Substitutions in a minibinder against a rhodanese-like domain

The target was a rhodanese-like domain-containing protein from a Pseudobdellovibrionaceae bacterium: MTSDFSLREIGGFQFENLIRNRIPFLLFNLGADTKGLFPSYHQGHLERQTIQGSQDEAVIKIREAAAPAEQAIVLLSQDGRSCELVATQLEEAGYTNVYWVKGGMNSLRQEITGG

The starting design was a helical minibinder of 94 residues: MSRKEAIKALIKAIKMSLALAIDEKSEKSSKIAEKYIEAQELLKEAEKNLESGNEDEALKDAEKAYKIIKEISKKTGNKFDDRVVANFLKKLKN

A model of the two together, with the target as the first chain:
């Protein structure tokens, strides 16, 4: 319906915060290259929380992971596009705690390497 | 879902909100940093109370943390969708 998804866009700093503080969220990766984003300790945590898939597979794979409706889910694509569509599909499926990385991996790598 | 499980889920949702309320600019503000630490300590206290079976105290700690987080969000302009937290709080306080 008329959800304001600007409330759900997150930046690189917030994404780093999620990882550094080991917040229990699921990452749904829409084909972005996440290798070498964090040091080994944090990278392992990220990878254990990552589900890989296409736009079409997001609802199915998150349901198969038995995520509860309130599970924090972060969407990541290479350039940030299509995340709003996937977030809408997840909300229609009953997932109410969905975010995405503004500008995708392209922006995230710039912010992390520049920081 | 048991009351304990609901409070655990609430604490997890509030931790997510806390991580999202702050950015690099606001992290450098001593006033915001003090509030951030206060909220973190309340969430740690909530977890300890929950594990000890003190569910009412855990819920009170979580509520206090969430109020601080909303203050941080207002000052920083970093917004988050608070529907999950609000729904759990409403259910748990009835």
């Amino acid at each position: 319906m008329t959800s304001d998804f600007s409330l759900r866009e997150i930046g690189g700093f917030q994404f780093e915060n999620l990882i550094r503080n080991r917040i229990p969220f699921l990452l749904f990766n829409l084909g972005a290259d996440t290798k070498g984003l964090f040091p080994s300790y944090h990278q392992g945590h990220l990878e254990r929380q990552t589900i890989q898939g296409s736009q079409d597979e997001a609802v199915i794979k998150i349901r198969e992971a038995a995520a509860p409706a309130e599970q924090a889910i972060v969407l990541l694509s290479q350039d940030g596009r299509s995340c709003e569509l996937v977030a809408t599909q997840l909300e229609e499926a009953g997932y109410t705690n969905v975010y995405w990385v503004k500008g995708g991996m392209n922006s995230l790598r710039q912010e992390i390497t520049g920081g | 879902m048991s009351r304990k499980e609901a409070i655990k889920a609430l604490i997890k949702a509030i931790k997510m909100s806390l991580a999202l309320a702050i950015d690099e600019k606001s992290e450098k503000s001593s006033k915001i940093a003090e509030k951030y630490i206060e909220a973190q300590e309340l969430l740690k206290e909530a977890e300890k109370n929950l594990e000890s079976g003190n569910e009412d105290e855990a819920l009170k700690d979580a509520e206090k943390a969430y109020k601080i987080i909303k203050e941080i969000s207002k000052k920083t302009g970093n917004k988050f969708d608070d529907r999950v937290v609000a729904n759990f709080l409403k259910k748990l306080k009835n």

In the starting model, Met16 and Leu20 of the binder's first helix covered a largely nonpolar patch formed by target Ile10, Gln14, Leu18, Ile23, Ala72 and Tyr99. The second helix lay against target Phe13, and the fifth ran past target Glu70, Thr96 and Asn97. All structures and outcomes described here were computed, and remain plausible predictions untested by experiment.

Each trial altered the running best, and its substitutions were carried forward only where stated. Target residues are labelled as such; all others belong to the binder.

1. K15V/L20V/E27Q changed the first two helices. Lys15 had grazed target Ile23, Leu20 had rested on target Ile10, Gln14 and Tyr99, and Glu27 had lain against target Phe13. By prediction, the variant should bind less tightly than the running best. It could not be placed reliably on the target. Valine may have been too short to fill the space left by Leu20, although that substitution was not tested alone.

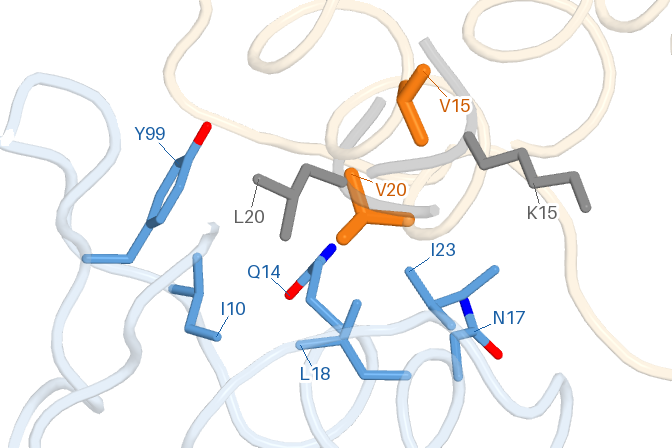
L20V and K15V, with old side chains in gray, new ones in orange, and target residues including Ile10, Gln14, Ile23 and Tyr99 in blue. Each close-up shows one of several predicted models, with close polar atoms joined by dashes; the text goes by what most predictions agree on, which may be fewer bonds.

2. K12R/L20H/F88S replaced Lys12, which lay against target Pro24, Leu20 on the nonpolar patch, and Phe88, which leaned on target Glu70. In the model, the mutant looked like a large step backward. No dependable binding geometry emerged. A polar imidazole on the patch and the loss of an aromatic ring from the fifth helix were both plausible causes.

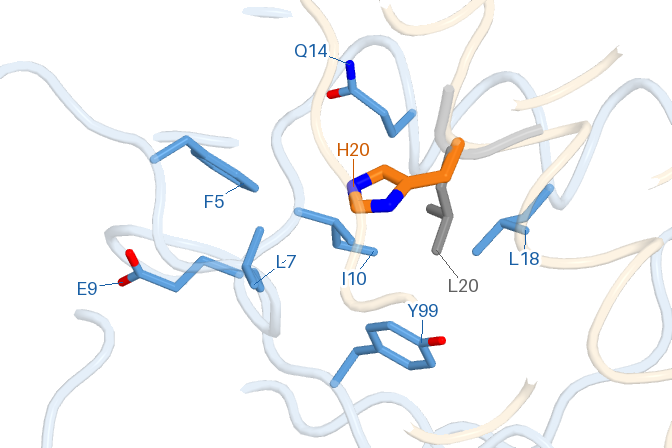
L20H among target residues including Ile10, Gln14, Leu18 and Tyr99.

3. M1Y/A19L/F88V altered Met1 and Phe88, which met target Glu70 faintly and closely, respectively. It also altered Ala19, which sat against target Leu18 and hydrogen-bonded through its backbone to target Asn17. Binding was predicted to be weaker than for the running best. The arrangement of the complex was uncertain, but so close a backbone approach may have left little room for leucine.

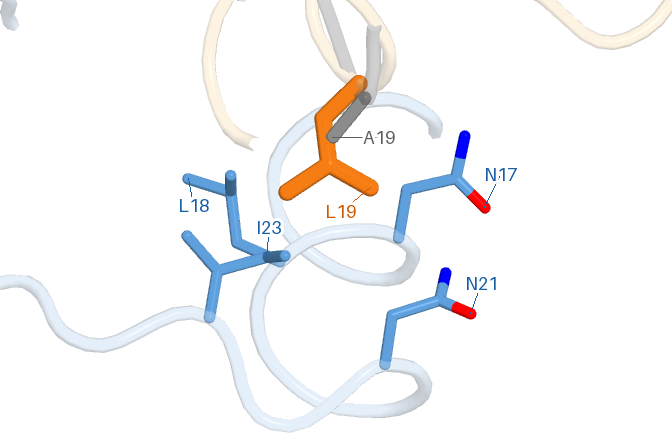
A19L, with the variant laid onto the earlier design's pose, beside target Asn17, Leu18, Asn21 and Ile23.

4. F80V/D81Q/V84H changed the fifth helix and the loop before it. Phe80 had brushed target Leu7, Asp81 had skimmed target Leu7, Arg8 and Tyr99, and Val84 had rested on target Thr96 and Asn97. By calculation, the variant should bind about as well as the running best, and it was not kept. Gln81 met target Ser6, Arg8 and Tyr99 and hydrogen-bonded to the backbone of target Val98, while His84 bonded to target Asn97. The new hydrogen bonds may only have repaid the cost of stripping water from the polar groups.

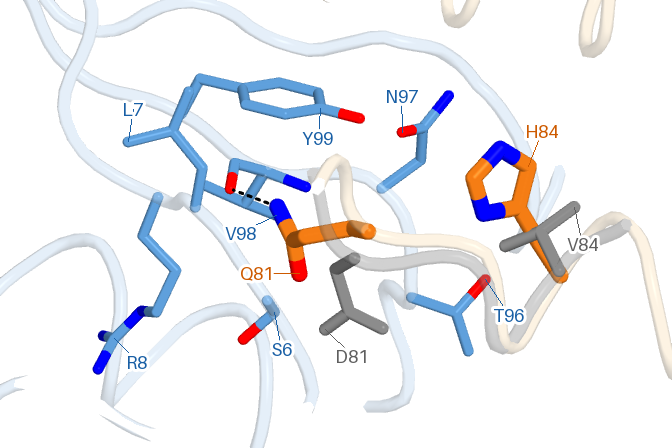
D81Q and V84H with target Ser6, Arg8, Asn97, Val98, Tyr99 and their neighbours.

5. K79L replaced a loop lysine that lay against target Leu7. The modelled mutant looked like a wash and was set aside. Leucine kept the same contact, suggesting that the hydrocarbon stem of lysine had already served the purpose.

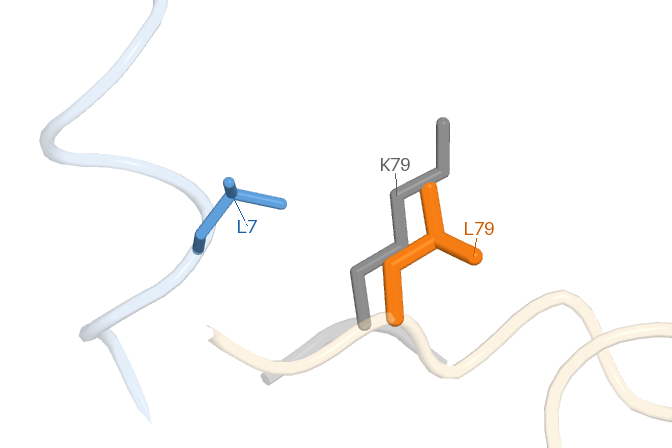
K79L beside target Leu7.

6. I22V/Y36H/R83W involved Ile22, in light contact with target Phe13, Gln14 and Asn17, and Tyr36, at the edge of target Asn17 and Asn21. Arg83 had formed a salt bridge with target Glu91 while lying near the like charge of target Arg8. Computed binding was weaker than that of the running best. The model settled on no clear placement. Tryptophan would remove the salt bridge along with the repulsion, but its share of the loss was unknown.

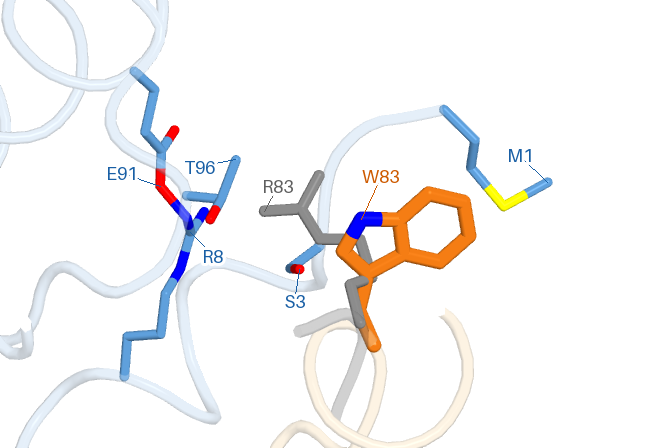
R83W with target residues including Arg8, Glu91 and Thr96.

7. E24P replaced a glutamate near the start of the second helix that had rested on target Phe13. According to the model, the variant should bind far more tightly than the running best, and it was carried forward. The proline only grazed target Asn17, but Asp23 now lay against target Phe13 and Lys25 formed a salt bridge with target Glu16. Proline restricts the backbone and is well tolerated in the first turn of a helix, so it may have helped by positioning its neighbours.

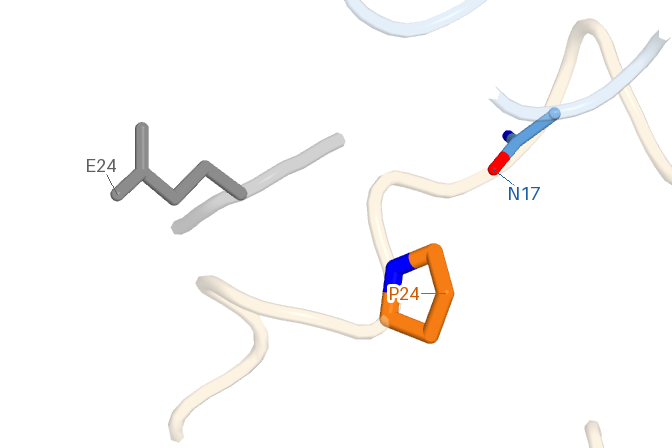
E24P near target Asn17, with the old binder laid onto the new pose.

8. D81G/R83N/F88Y fell within the fifth helix. Asp81 had lightly met target Leu7, Arg8 and Tyr99, Arg83 by now just reached target Thr96, and Phe88 still leaned on target Glu70. The prediction pointed to a large step backward. With no trustworthy complex, contacts offered no explanation, although glycine might have loosened the helix.

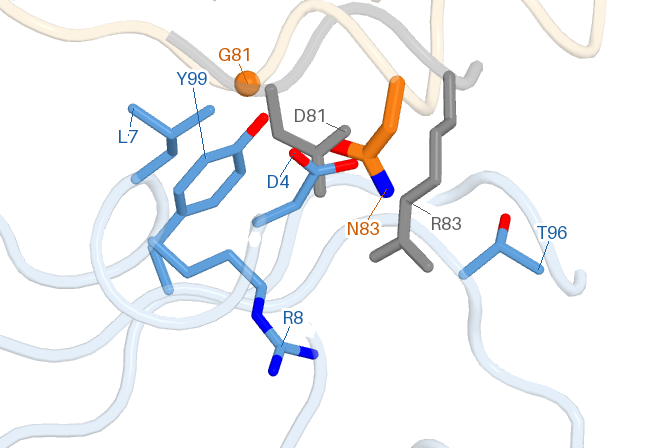
R83N and D81G with target Asp4, Leu7, Arg8, Thr96 and Tyr99.

9. A9V/L20A/F88I replaced Ala9 and Phe88, both against target Glu70, and Leu20, which covered target Gln14 and Tyr99. The variant was predicted to bind far less strongly than the running best. Its position on the target was unresolved. Alanine probably left a gap, in keeping with the losses in the other variants that lacked Leu20, though each carried further substitutions.

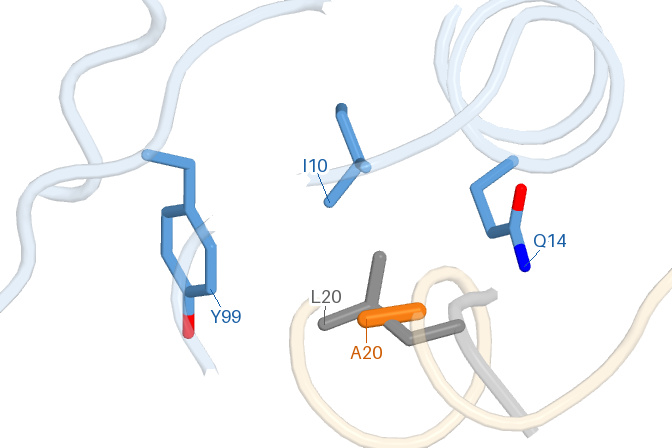
L20A facing target Ile10, Gln14 and Tyr99.

10. F80Q exchanged the loop phenylalanine that brushed target Leu7 for an amide side chain. On the computed evidence, the variant should bind far less tightly than the running best. Gln80 made the same marginal contact, and Arg83 gained a hydrogen bond to the backbone of target Thr96. These contacts did not account for the loss.

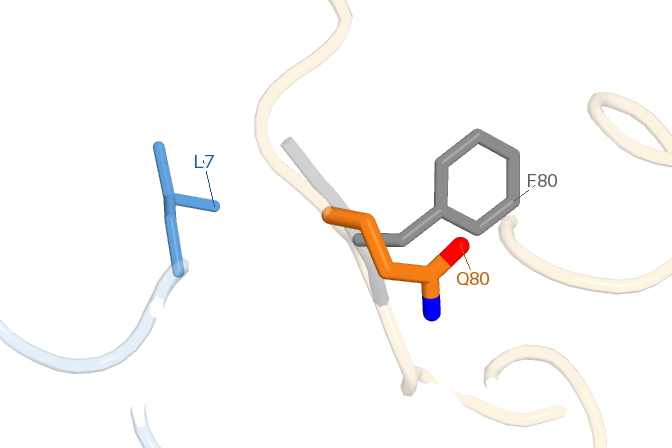
F80Q beside target Leu7.

11. K15M removed the charge from a first-helix residue that just reached target Ile23. As modelled, the mutant looked like a step backward. Met15 settled against target Ile23 and Pro24, and other gains included a hydrogen bond from Tyr36 to target Asn21. However, the Ile22 backbone lost its bond to target Asn17, and Lys25 its salt bridge with target Glu16. The added packing apparently did not make up for the polar contacts it displaced.

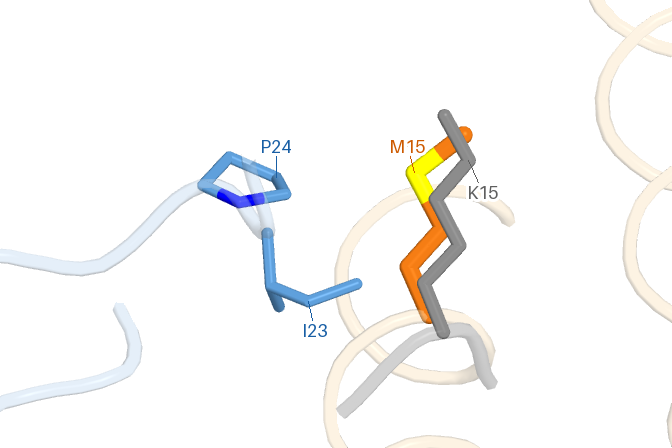
K15M with target Ile23 and Pro24.

12. A9Y/I22V/V84N changed Ala9, next to target Glu70; Ile22, whose backbone bonded to target Asn17; and Val84, on target Thr96 and Asn97. Predicted binding fell far below that of the running best. Tyr9 lay against target Pro68, Val22 kept the backbone bond, Asn84 hydrogen-bonded to target Thr96, and Lys91 paired with target Glu70. Meanwhile Met16 parted from target Ile23 and Lys25 from target Glu16, so gains at the rim may have come at the expense of the overall fit.

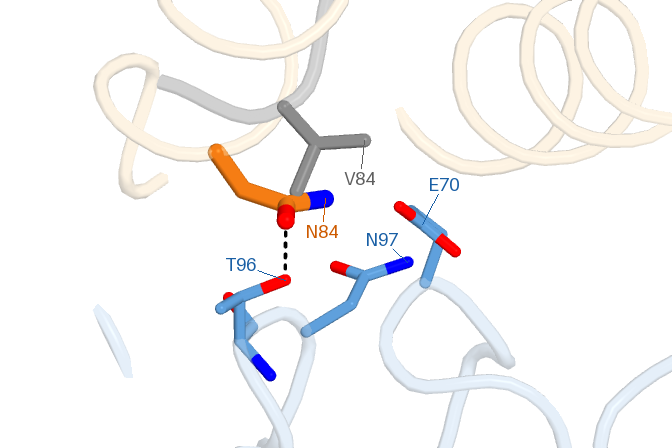
V84N with target Glu70, Thr96 and Asn97.

13. A19Y/P24R/F80M replaced Ala19, bonded through its backbone to target Asn17, together with binder Pro24 and Phe80, which grazed target Asn17 and Leu7, respectively. By prediction, the variant should bind much less tightly than the running best. No reliable structure of the complex resulted. Crowding by tyrosine and loss of the proline's restraint were both possible causes.

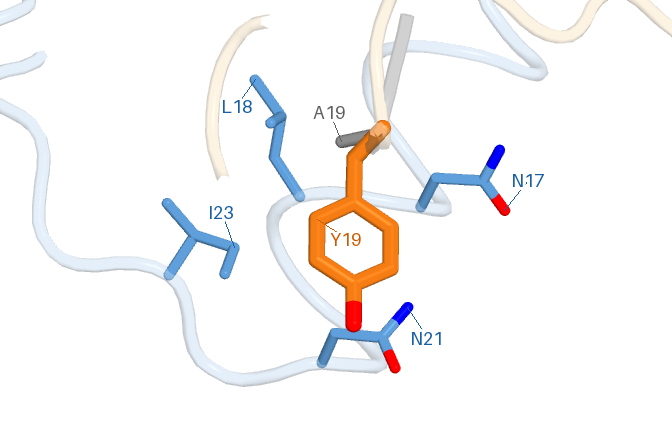
A19Y with target Asn17, Leu18, Asn21 and Ile23.

14. K15W/Y36H/N78Y altered Lys15 and Tyr36, in faint contact with target Ile23 and Asn21, respectively, and loop residue Asn78, which rested on target Phe13. In the calculation, the mutant looked like a setback. Trp15 lay on target Ile23 and Tyr78 on target Phe13, while His36 found no consistent partner. Met16 lost its hold on target Ile23 and Ala72. As with methionine, a nonpolar residue at position 15 seemed to gain contact at a cost elsewhere, though here it was not isolated.

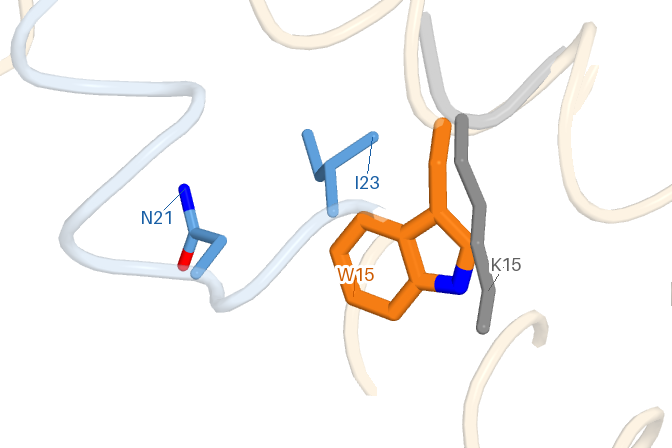
K15W beside target Asn21 and Ile23.

15. A19T/I22S/D23Y changed the end of the first helix and the following loop. The backbones of Ala19 and Ile22 had bonded to target Asn17, and Asp23 had lain against target Phe13. Binding was computed to be far weaker than for the running best. The binder's placement was doubtful. Threonine is branched and less suited to helices than alanine, and may have disturbed the approach to target Asn17.

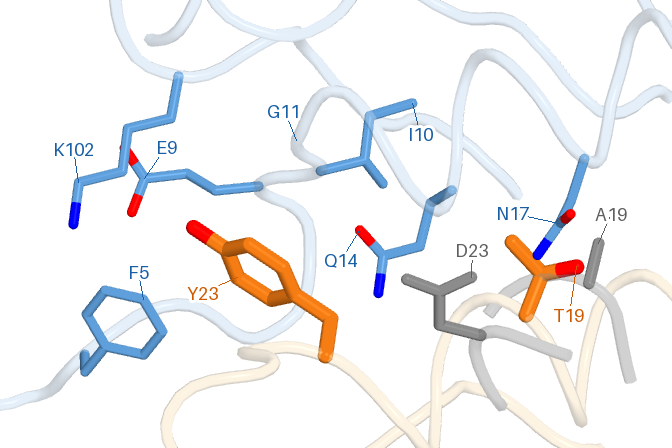
A19T and D23Y with target residues including Ile10, Gly11, Gln14 and Asn17.

16. D81G removed the side chain that skimmed target Leu7, Arg8 and Tyr99. According to the model, the variant should bind far less tightly than the running best. Gly81 only brushed target Arg8, Asn97 and Tyr99, and the Ile22 backbone lost its bond to target Asn17. Added flexibility may have shifted the binder's seating, but the local contacts explained little.

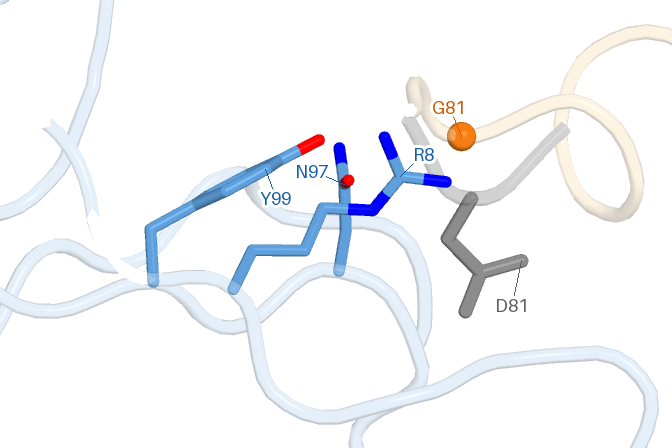
D81G near target Arg8, Asn97 and Tyr99, with the old binder laid onto the new pose.

17. M16F/F80Q/D81G replaced Met16, which lay among target Leu18, Ile23, Ala72 and Tyr99, along with Phe80 and Asp81, both in marginal contact around target Leu7. The modelled mutant looked like an improvement and became the running best. Phe16 kept the methionine's partners and also reached target Phe25 and Val74. Gln80 now lay against target Leu7 and Tyr99, hydrogen-bonded to target Gln14 and the backbone of target Glu9, and bonded through its own backbone to target Tyr99. Gly81 made little contact. Lys91 gained a salt bridge with target Glu70, although Lys25 approached the like charge of target Arg20. Since F80Q and D81G had each fared far worse alone, their effects evidently depended on context. The ring probably filled the nonpolar patch more completely, and glycine may have let Gln80 turn toward its partners, but no substitution could be given sole credit.

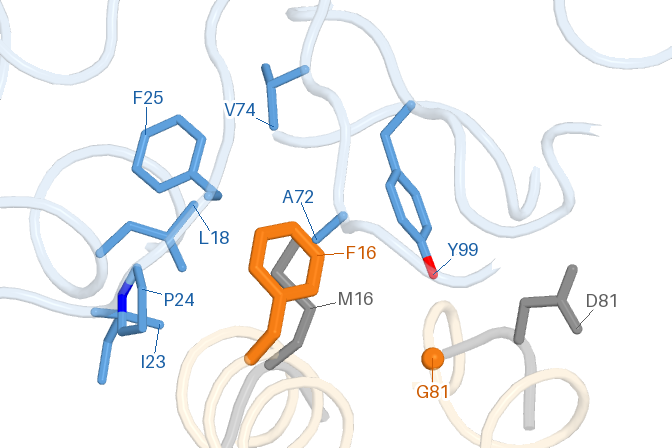
M16F and D81G with target residues including Leu18, Ile23, Phe25, Ala72, Val74 and Tyr99.

18. I22M/Y66F/K91R changed Ile22, bonded through its backbone to target Asn17; Tyr66, a fourth-helix residue without a regular target partner; and Lys91, paired with target Glu70. Binding was predicted to be stronger than for the running best, and all three substitutions were carried forward. Met22 only grazed target Phe13, Gln14 and Asn17, Phe66 stayed out of regular contact, and Arg91 kept the salt bridge. Ala19, Leu20 and binder Pro24 gained packing against target Ile23, Leu18 and Phe13, respectively, while Lys12, Asp23 and Lys25 lost contacts. Closer nonpolar seating may have outweighed the lost backbone bond and Lys25 salt bridge, though the substitution responsible was not identified.

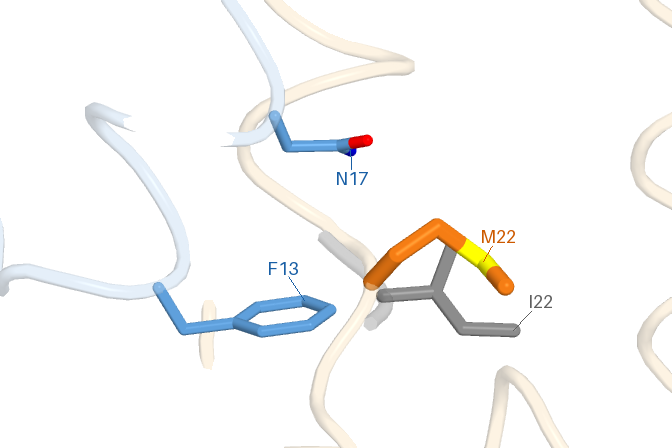
I22M beside target Phe13 and Asn17.

19. A19W/P24F/Q80F introduced three aromatic rings. Ala19 had met target Asn17 and Ile23, binder Pro24 had rested on target Phe13, and Gln80 had hydrogen-bonded to target Glu9, Gln14 and Tyr99. By calculation, the variant should bind far less tightly than the running best. The model gave no credible docking. Phenylalanine could not supply the glutamine's side-chain hydrogen bonds, and tryptophan was probably too large for position 19.

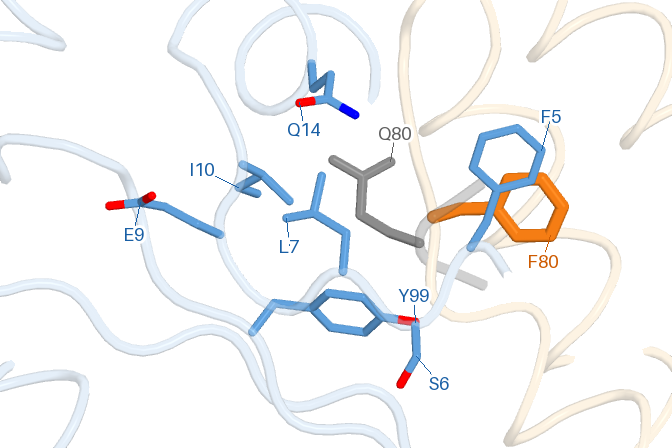
Q80F with target residues including Leu7, Glu9, Gln14 and Tyr99.

The best design overall came from trial 18 and carried M16F/I22M/E24P/Y66F/F80Q/D81G/K91R. Its interface was modelled with confidence, and its predicted binding was far better than that of the starting design. Its sequence was: MSRKEAIKALIKAIKFSLALAMDPKSEKSSKIAEKYIEAQELLKEAEKNLESGNEDEALKDAEKAFKIIKEISKKTGNKQGDRVVANFLKRLKN

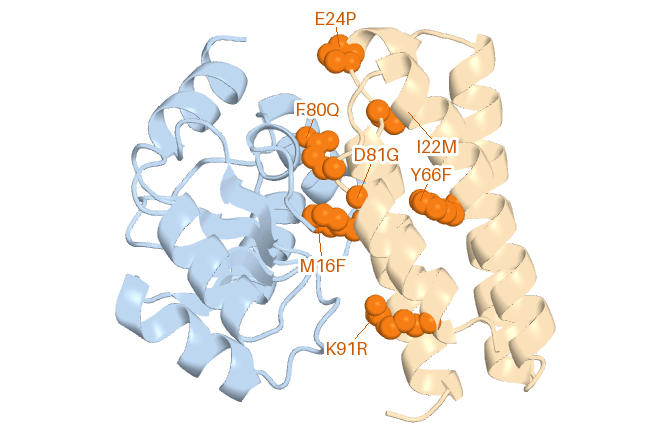
The whole final complex, with the target in pale blue, the binder in pale orange, and side chains that differ from the start as orange spheres.

The predictions favored a first helix that presented Phe16 to the nonpolar surface of target Leu18, Ile23, Phe25, Ala72, Val74 and Tyr99, with Leu20 alongside and a small Ala19 whose backbone could reach target Asn17. They favored proline at position 24, beside target Phe13, the only substitution that helped on its own. A hydrogen-bonding glutamine at position 80 was favored in the company of Phe16 and Gly81. At the rim, the best design matched target Arg20 with the acidic Glu27, target Asn97 with the compact Val84, and target Glu70 with the aromatic Phe88 and basic Arg91.

The predictions disfavored every variant that enlarged Ala19 or replaced Leu20 or Phe88, although those substitutions always came with others. They also argued against large nonpolar residues at position 15, and against F80Q or D81G made singly. Extra contacts at the rim did not by themselves improve predicted binding, and the favored designs all kept positions 16 and 20 seated on the nonpolar patch.